The binder covered a largely helical surface of the putative hemerythrin-like protein CA_C0069 from Eubacteriales, where hydrophobic side chains lay among lysines and beside the N-terminal loop. All structures and outcomes were computed, so each change in binding is a prediction and none is a measurement.

The target sequence was: MISWETQYELGIKSIDDQHKELVNIINKMAALLIEAKQGVDIYDEVATVINDLKKYTIYHFKYEENLFDQYSYEYKDTHKAEHDKLVSDIEELDLSSFDEDQIKHTNDLLKFLITWLFKHISGSDFLYRDLLKGYNVQ

The starting design, a 90-residue minibinder, was: SEKRIRLIIDDIEDLIEILEEQYEEMKENGNSGIGALKQNIKVKAPFFLGLGEKELAKIAKEVAKNINLESIAELIDILKERKEELEEEL

The predicted pose of the binder on its target:
């Protein structure tokens, strides 16, 4: 399973807790993939996890973007563009293709999400860290 | 079974691709992307374990703890060797 490590923490509790929840949702998908490799039909469960991921991702991105507006973060437009692209990619997922090959499509999505999330946290999210910590955001 | 062996081979190939890409990035750009690589390796360990590949799972966990050019290259070599062994069983 993927794990949260202190090197990913921005030091902003609300955001760090939300990042941990995204990791938790991704780990649910990883657990389903293990079951699928053992022959379990995971279609309904993976569809539920994808929906939970989409909802929580939208919530988390709106939470960050509201802070960018409140504190006039200089790179808010670039950061929002990264958010909008991920949301669009998740919304465009074709669940019928998952029914055709659950292992392949779940594995491809899992790899994409892990790579995107940890690059985004350690890169783009760290750029706003000092601004928000300067305003004592919790 | 043949299906089980093919699933293991698929996971090996996925991990080799990720490791080779990161190896080349580290040669040119240093430690960029190590965090994502660590997590991709860590997710493969329980996949290997669930398919009966206890030694690959152990080695993947060890490499995730200390990622560098040497440990990446060693894991690639181990994965390629294990893949060849598994292909002989098909």
């Amino acid at each position: 399973m993927i794990s949260w490590e202190t090197q990913y923490e921005l030091g902003i509790k609300s955001i760090d807790d939300q990042h941990k929840e995204l990791v938790n949702i991704i780990n649910k998908m990883a657990a389903l993939l293990i079951e699928a490799k053992q022959g379990v039909d995971i279609y309904d469960e993976v569809a539920t996890v994808i929906n939970d991921l989409k909802k929580y991702t939208i919530y988390h991105f709106k939470y960050e973007e509201n802070l960018f507006d409140q504190y006039s973060y200089e790179y808010k437009d670039t950061h929002k563009a990264e958010h909008d692209k991920l949301v669009s990619d998740i919304e465009e997922l074709d669940l019928s293709s998952f029914d055709e090959d659950q292992i392949k499509h779940t594995n491809d999505l899992l790899k994409f999400l892990i790579t995107w999330l940890f690059k985004h946290i350690s890169g783009s999210d760290f750029l706003y860290r000092d601004l928000l910590k300067g305003y004592n955001v919790q | 079974s043949e299906k089980r062996i093919r699933l293991i081979i698929d996971d090996i190939e996925d991990l080799i691709e990720i490791l080779e890409e990161q190896y080349e990035e580290m040669k040119e750009n240093g430690n960029s992307g190590i965090g994502a690589l660590k997590q991709n390796i860590k997710v493969k360990a329980p996949f290997f374990l669930g398919l009966g590949e206890k030694e690959l799972a152990k080695i993947a966990k060890e490499v995730a703890k200390n990622i560098n050019l040497e440990s990446i290259a060693e894991l690639i070599d181990i994965l390629k060797e294990r893949k060849e062994e598994l292909e002989e069983e098909l």

Binder helix 1 presented D11 and D14 to target K37 and K111, respectively. Helix 2 reached the target's N-terminal loop through K38, Q39 and K42, and its hydrophobic residues through side chains including V43 and F47. A script chose the binder mutations, and each variant was built from and compared with the reference, the best design up to that point.

D14E/Q39K/F47Y was expected to reduce affinity greatly. The reference had D14 paired with target K111, Q39 hydrogen-bonded to target S3 and Y8, and F47 against target L33, I34 and K37. The variant could not be placed reliably on the target, and no single mutation could be blamed.

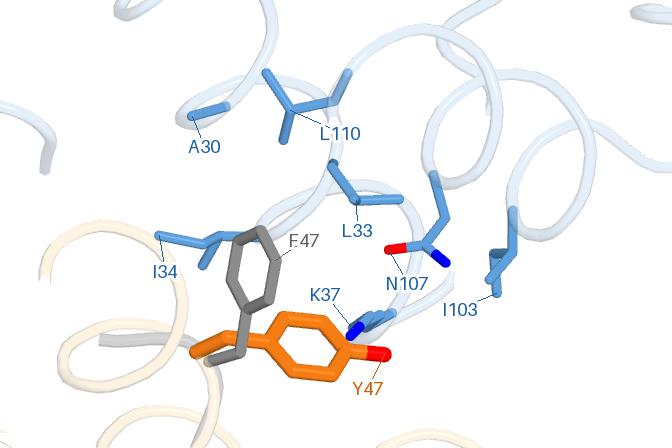
F47Y is overlaid on the earlier pose near target L33, I34, K37 and L110, with the old side chain gray, the new one orange and target residues blue. The close-ups each come from a single predicted structure, whose polar contacts are dashed; the text follows the consensus of the predictions, so the two can differ.

K44R was expected to reduce affinity. Arginine kept the hydrogen bond that lysine had made to target N107, and binder V43 even gained packing against target I2 and L110. The contacts therefore did not explain the loss.

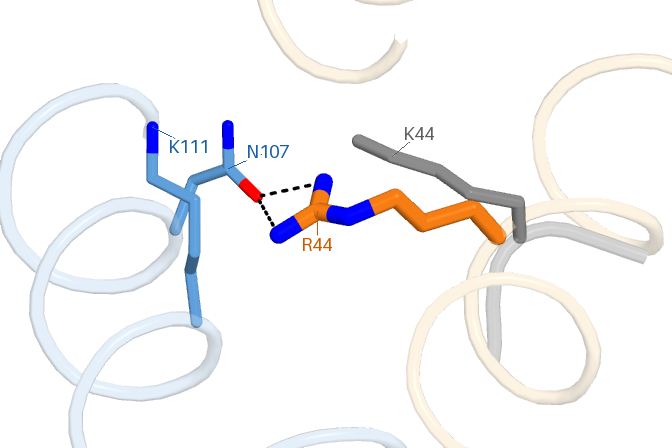
K44R is shown beside target N107 and K111.

For G35K/A36V/V43S, a large reduction in affinity was expected. Binder G35 and A36 had only grazed the surface around target F118, while V43 had rested on target I114. No dependable binding mode emerged. Crowding at the small residues or loss of hydrophobic contact at position 43 may have contributed.

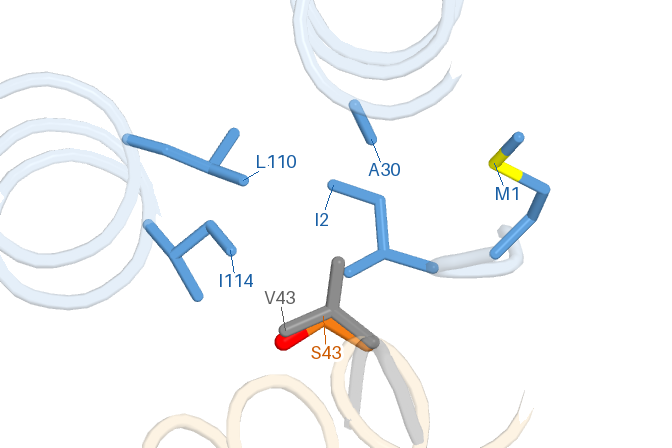
V43S is overlaid on the earlier pose near target M1, I2, L110 and I114.

D11E/I18M/K42A was expected to reduce affinity sharply. The mutations altered the salt-bridge partner of target K37, changed a side chain lying against target K111, and removed the amine that had bonded to target S3 and E5. The variant's placement was too uncertain to show which change mattered.

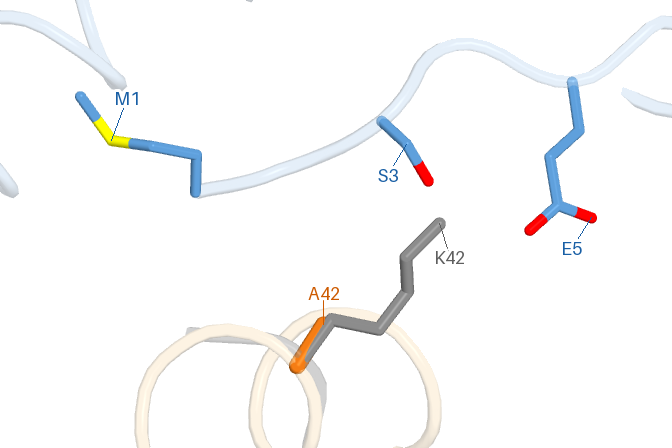
K42A is shown with target M1, S3 and E5.

N40H, in helix 2, was expected to enhance affinity, and this variant became the reference. Histidine preserved asparagine's hydrogen bond to target T115 and its contact with target I114, while adding packing against target K111. Binder V43 also reached target I2. The imidazole ring probably suited this site because it offered a broader surface without giving up hydrogen bonding.

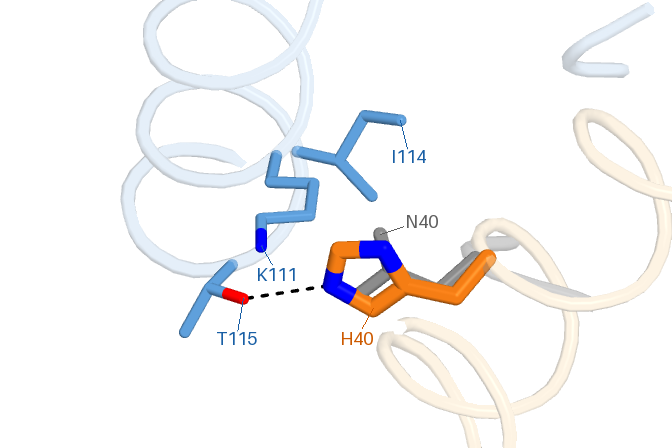
N40H is shown with target K111, I114 and T115.

With D14L, affinity was expected to be greatly reduced. The aspartate in helix 1 had hydrogen-bonded to target N107 and formed a salt bridge with target K111, whereas leucine merely lay against target N107. Binder E21 took up a salt bridge to that lysine, but apparently could not replace the lost carboxylate.

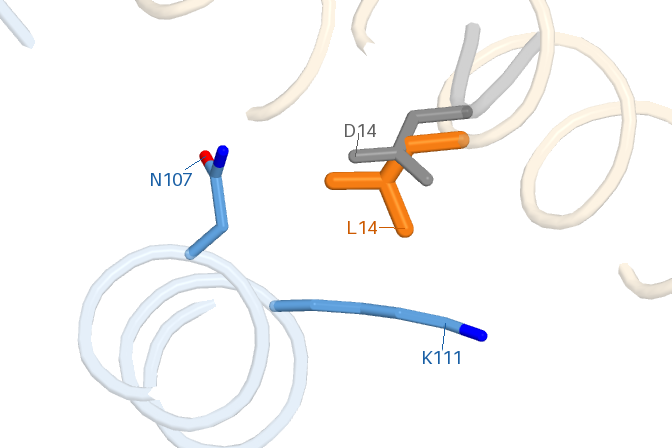
D14L is shown beside target N107 and K111.

G50S was expected to enhance affinity and was carried forward with N40H. Glycine had scarcely reached target Q38, but serine formed a hydrogen bond to it through the binder backbone, and binder F47 gained contact with target A30. Since the new bond did not use the hydroxyl, replacing a flexible glycine may have helped by settling this part of helix 2.

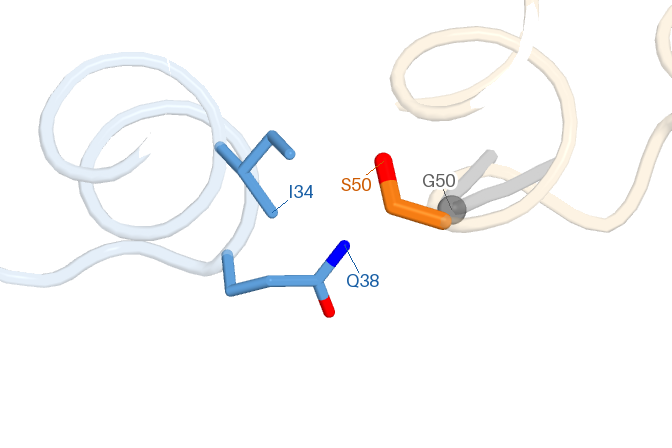
G50S is shown with target I34 and Q38.

L7W/A36L/K44H was expected to reduce affinity substantially. Tryptophan retained the contacts with target K37 and I103, and L36 packed against target I114, T115 and K119. H44 found no stable partner, where K44 had sat near the like charge of target K37. Elsewhere, binder Q39 lost its bond to target Y8 and binder F47 lost contact with target A30 and K37, suggesting that added bulk disturbed neighbouring interactions.

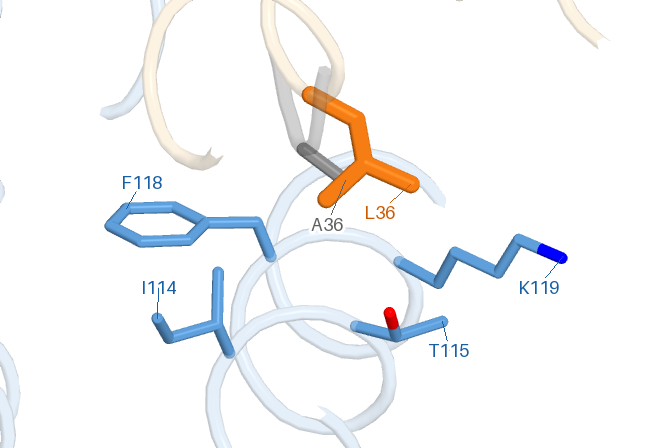
A36L is shown among target I114, T115, F118 and K119.

D14P/E25D/K42E carried a large expected reduction in affinity, and no reliable complex was obtained. Binder E25 had lacked a stable target partner, but the other positions had both formed salt bridges. Proline removed the charge facing target K111 and may have distorted helix 1, while E42 could have repelled target E5.

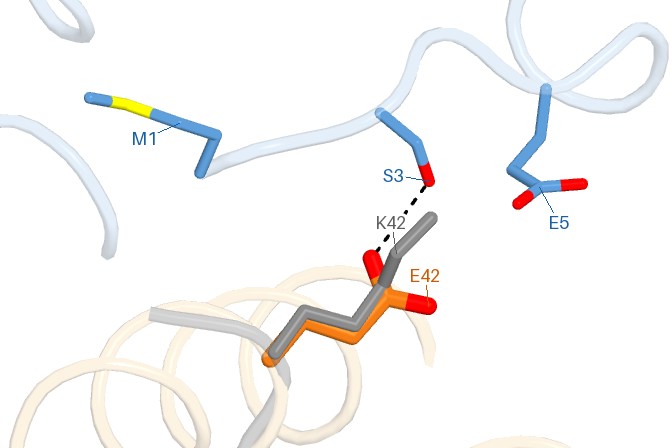
K42E is shown near target M1, S3 and E5.

K3R/A36V/P46A was expected to enhance affinity, and all three mutations entered the reference. Unlike the original lysine, R3 hydrogen-bonded to the backbone of target A36 and K37. Binder V36 turned a marginal contact into packing against target T115, F118 and K119. Binder A46 remained peripheral, although removing proline may have regularized helix 2. The benefit could not be assigned to one mutation, and A36V had also appeared in an unfavourable combination.

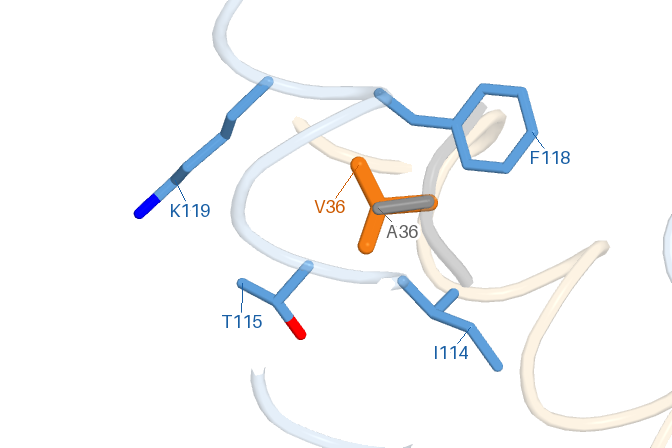
Binder A36V is shown among target I114, T115, F118 and K119.

K42R was expected to leave affinity essentially unchanged and was not retained. Arginine kept the hydrogen bond to target S3 but lost the salt bridge to target E5, suggesting that this particular charge pair contributed little.

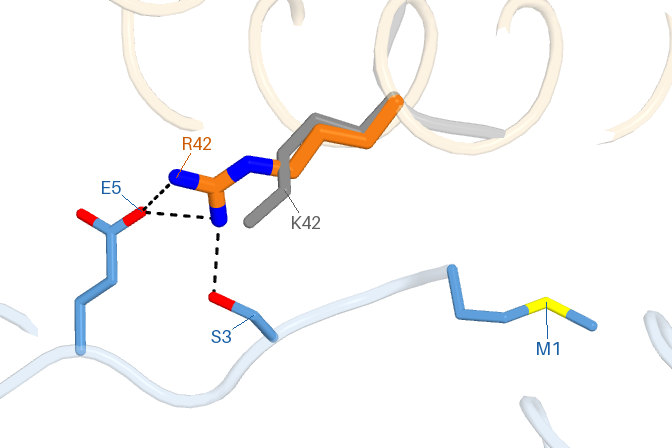
K42R is shown with target M1, S3 and E5.

For H40D, reduced affinity was expected. Aspartate only brushed target I114, giving up histidine's bond to target T115 and its packing against target K111. Binder V36 and V43 also lost contacts. Together with N40H, this suggested that reach and packing surface mattered more here than a negative charge near the target's lysines.

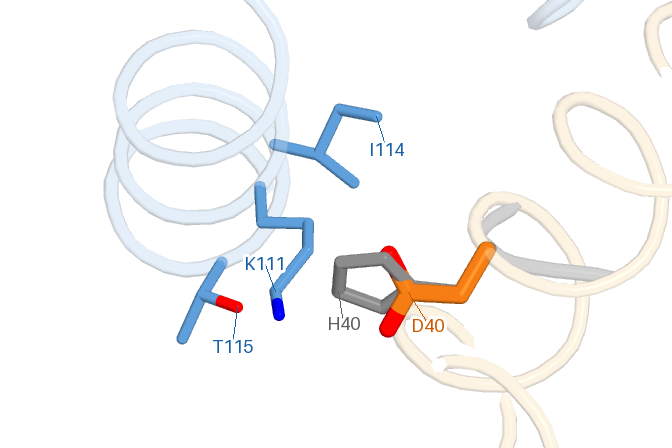
H40D is shown with target K111, I114 and T115.

L7Y made little difference to expected affinity, so the reference kept leucine. Either side chain lay against target K37 and I103. Binder R3 lost its hydrogen bonds to the target backbone, while binder K42 gained a backbone bond to target M1 and the contacts of binder F47 shifted, so gains and losses may have balanced.

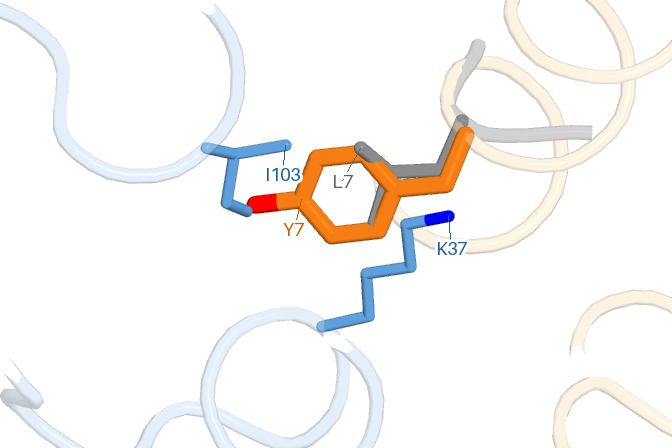
L7Y is shown beside target K37 and I103.

I18M was expected to preserve affinity at about the same level and was not adopted. Methionine packed against target K111, which isoleucine hardly reached in this reference, but binder V43 lost contact with target I2. Closer local packing thus brought no clear predicted benefit.

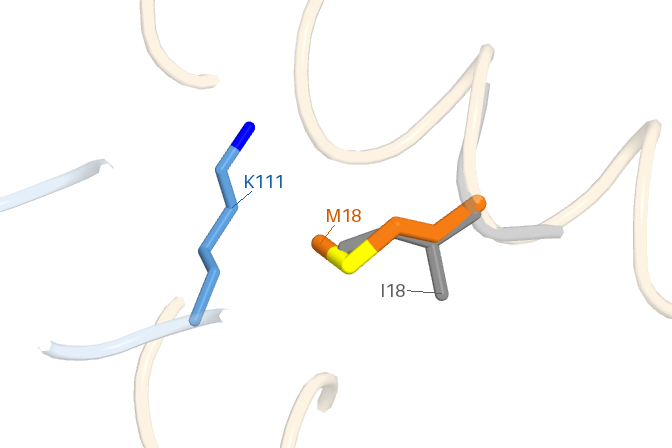
I18M is shown beside target K111.

K42W/F47V/S50W was expected to reduce affinity severely. W42 lost the polar bonds to target S3 and E5, V47 no longer reached target L33 and L110, and W50 lacked the backbone bond to target Q38. The binder also shifted on the target. Shrinking a hydrophobic anchor while adding large rings on either side plausibly spoiled the fit, although these effects were not separated.

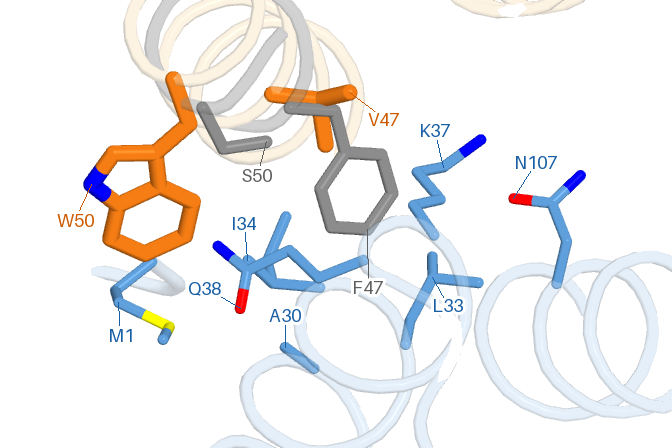
F47V/S50W is shown near target L33, I34, K37 and Q38.

With K44I, no appreciable change in affinity was expected, and the reference stood. Isoleucine gave up the hydrogen bond to target N107 without finding another partner. That bond appeared dispensable, though a new backbone bond between binder K42 and target M1 may have compensated.

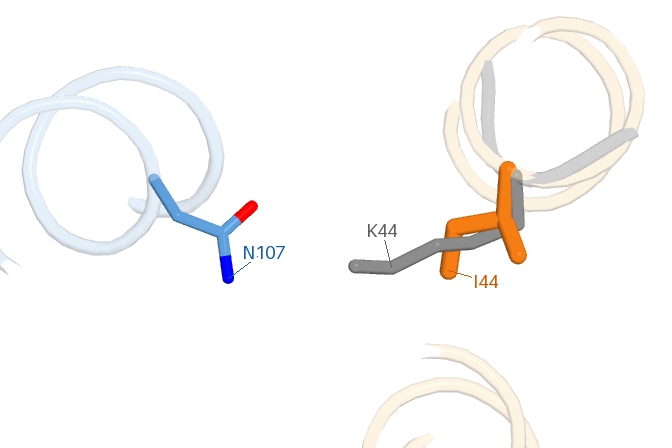
K44I is shown beside target N107.

R3S/D11W/Q39V was expected to reduce affinity greatly. It replaced the arginine bonded to the target backbone, the aspartate paired with target K37, and a glutamine that had both packed against target I2 and F118 and bonded to target S3 and Y8. Losing these polar groups together was a plausible cause, but the variant had no trustworthy pose in which to examine it.

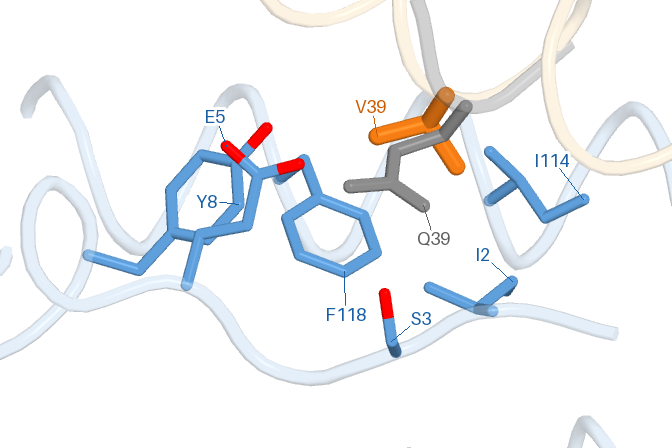
Q39V is shown near target I2, S3, Y8 and F118.

For V43P/K44Y/S50P, a reduction in affinity was expected. P43 kept contact with target I2 but lost target M1 and I114, Y44 made no hydrogen bond to target N107, and P50 only skimmed target I34 and Q38. Proline lacks the amide hydrogen that sustains a helix, so the prolines may also have deformed helix 2.

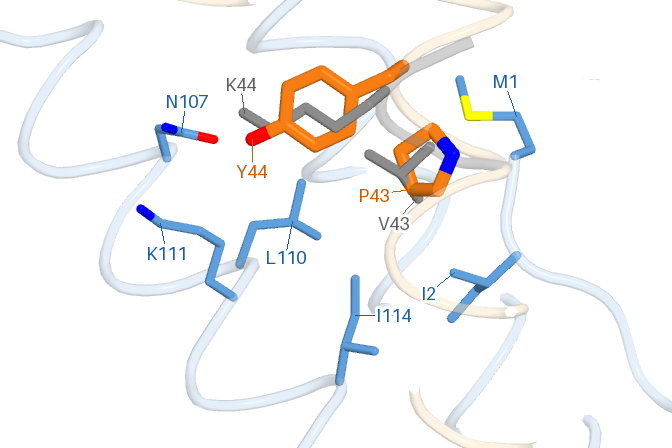
V43P/K44Y is shown near target M1, I2, N107, K111 and I114.

D14N was expected to reduce affinity strongly. Although similar in size to aspartate, asparagine lost both the salt bridge to target K111 and the hydrogen bond to target N107. As with D14L, the result pointed to a need for the charged carboxylate.

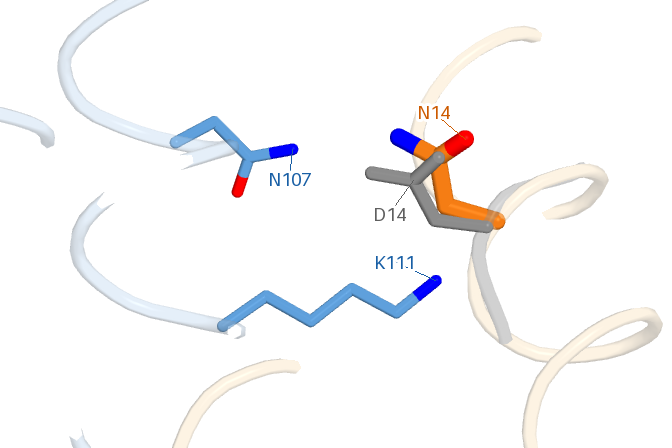
D14N is shown beside target N107 and K111.

The best design overall was K3R/A36V/N40H/P46A/G50S. Its interface was modelled with confidence, and together its mutations were expected to enhance affinity greatly over the starting design.

Its sequence was: SERRIRLIIDDIEDLIEILEEQYEEMKENGNSGIGVLKQHIKVKAAFFLSLGEKELAKIAKEVAKNINLESIAELIDILKERKEELEEEL

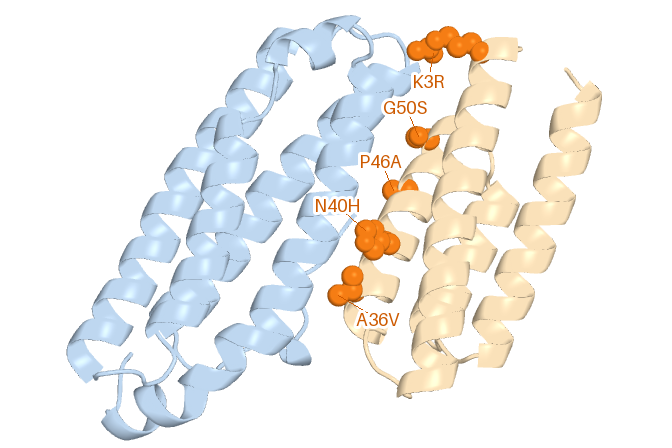
The final complex is shown with the target pale blue, the binder pale orange and the side chains that differ from the start as orange spheres.

The predictions most clearly favoured aspartate at binder position 14, facing target N107 and K111, histidine at 40, combining packing with a bond to target T115, and serine over glycine at 50, beside target Q38. Each preference was supported by a single mutation. Binder R3, V36 and A46 were favoured as a group.

Contacts and combined mutations suggested, less directly, keeping hydrophobic V43 against target I2 and I114, and aromatic F47 against target L33, I34 and L110. Around these, they supported an acid at binder position 11 for target K37, glutamine at 39 for target S3 and Y8, and lysine or arginine at 42 for the N-terminal loop. L7Y, I18M and K44I were tolerated without predicted gain. The predictions argued against neutralizing position 14, placing aspartate at 40 or arginine at 44, and, more tentatively, introducing prolines or several bulky side chains into the interface helices.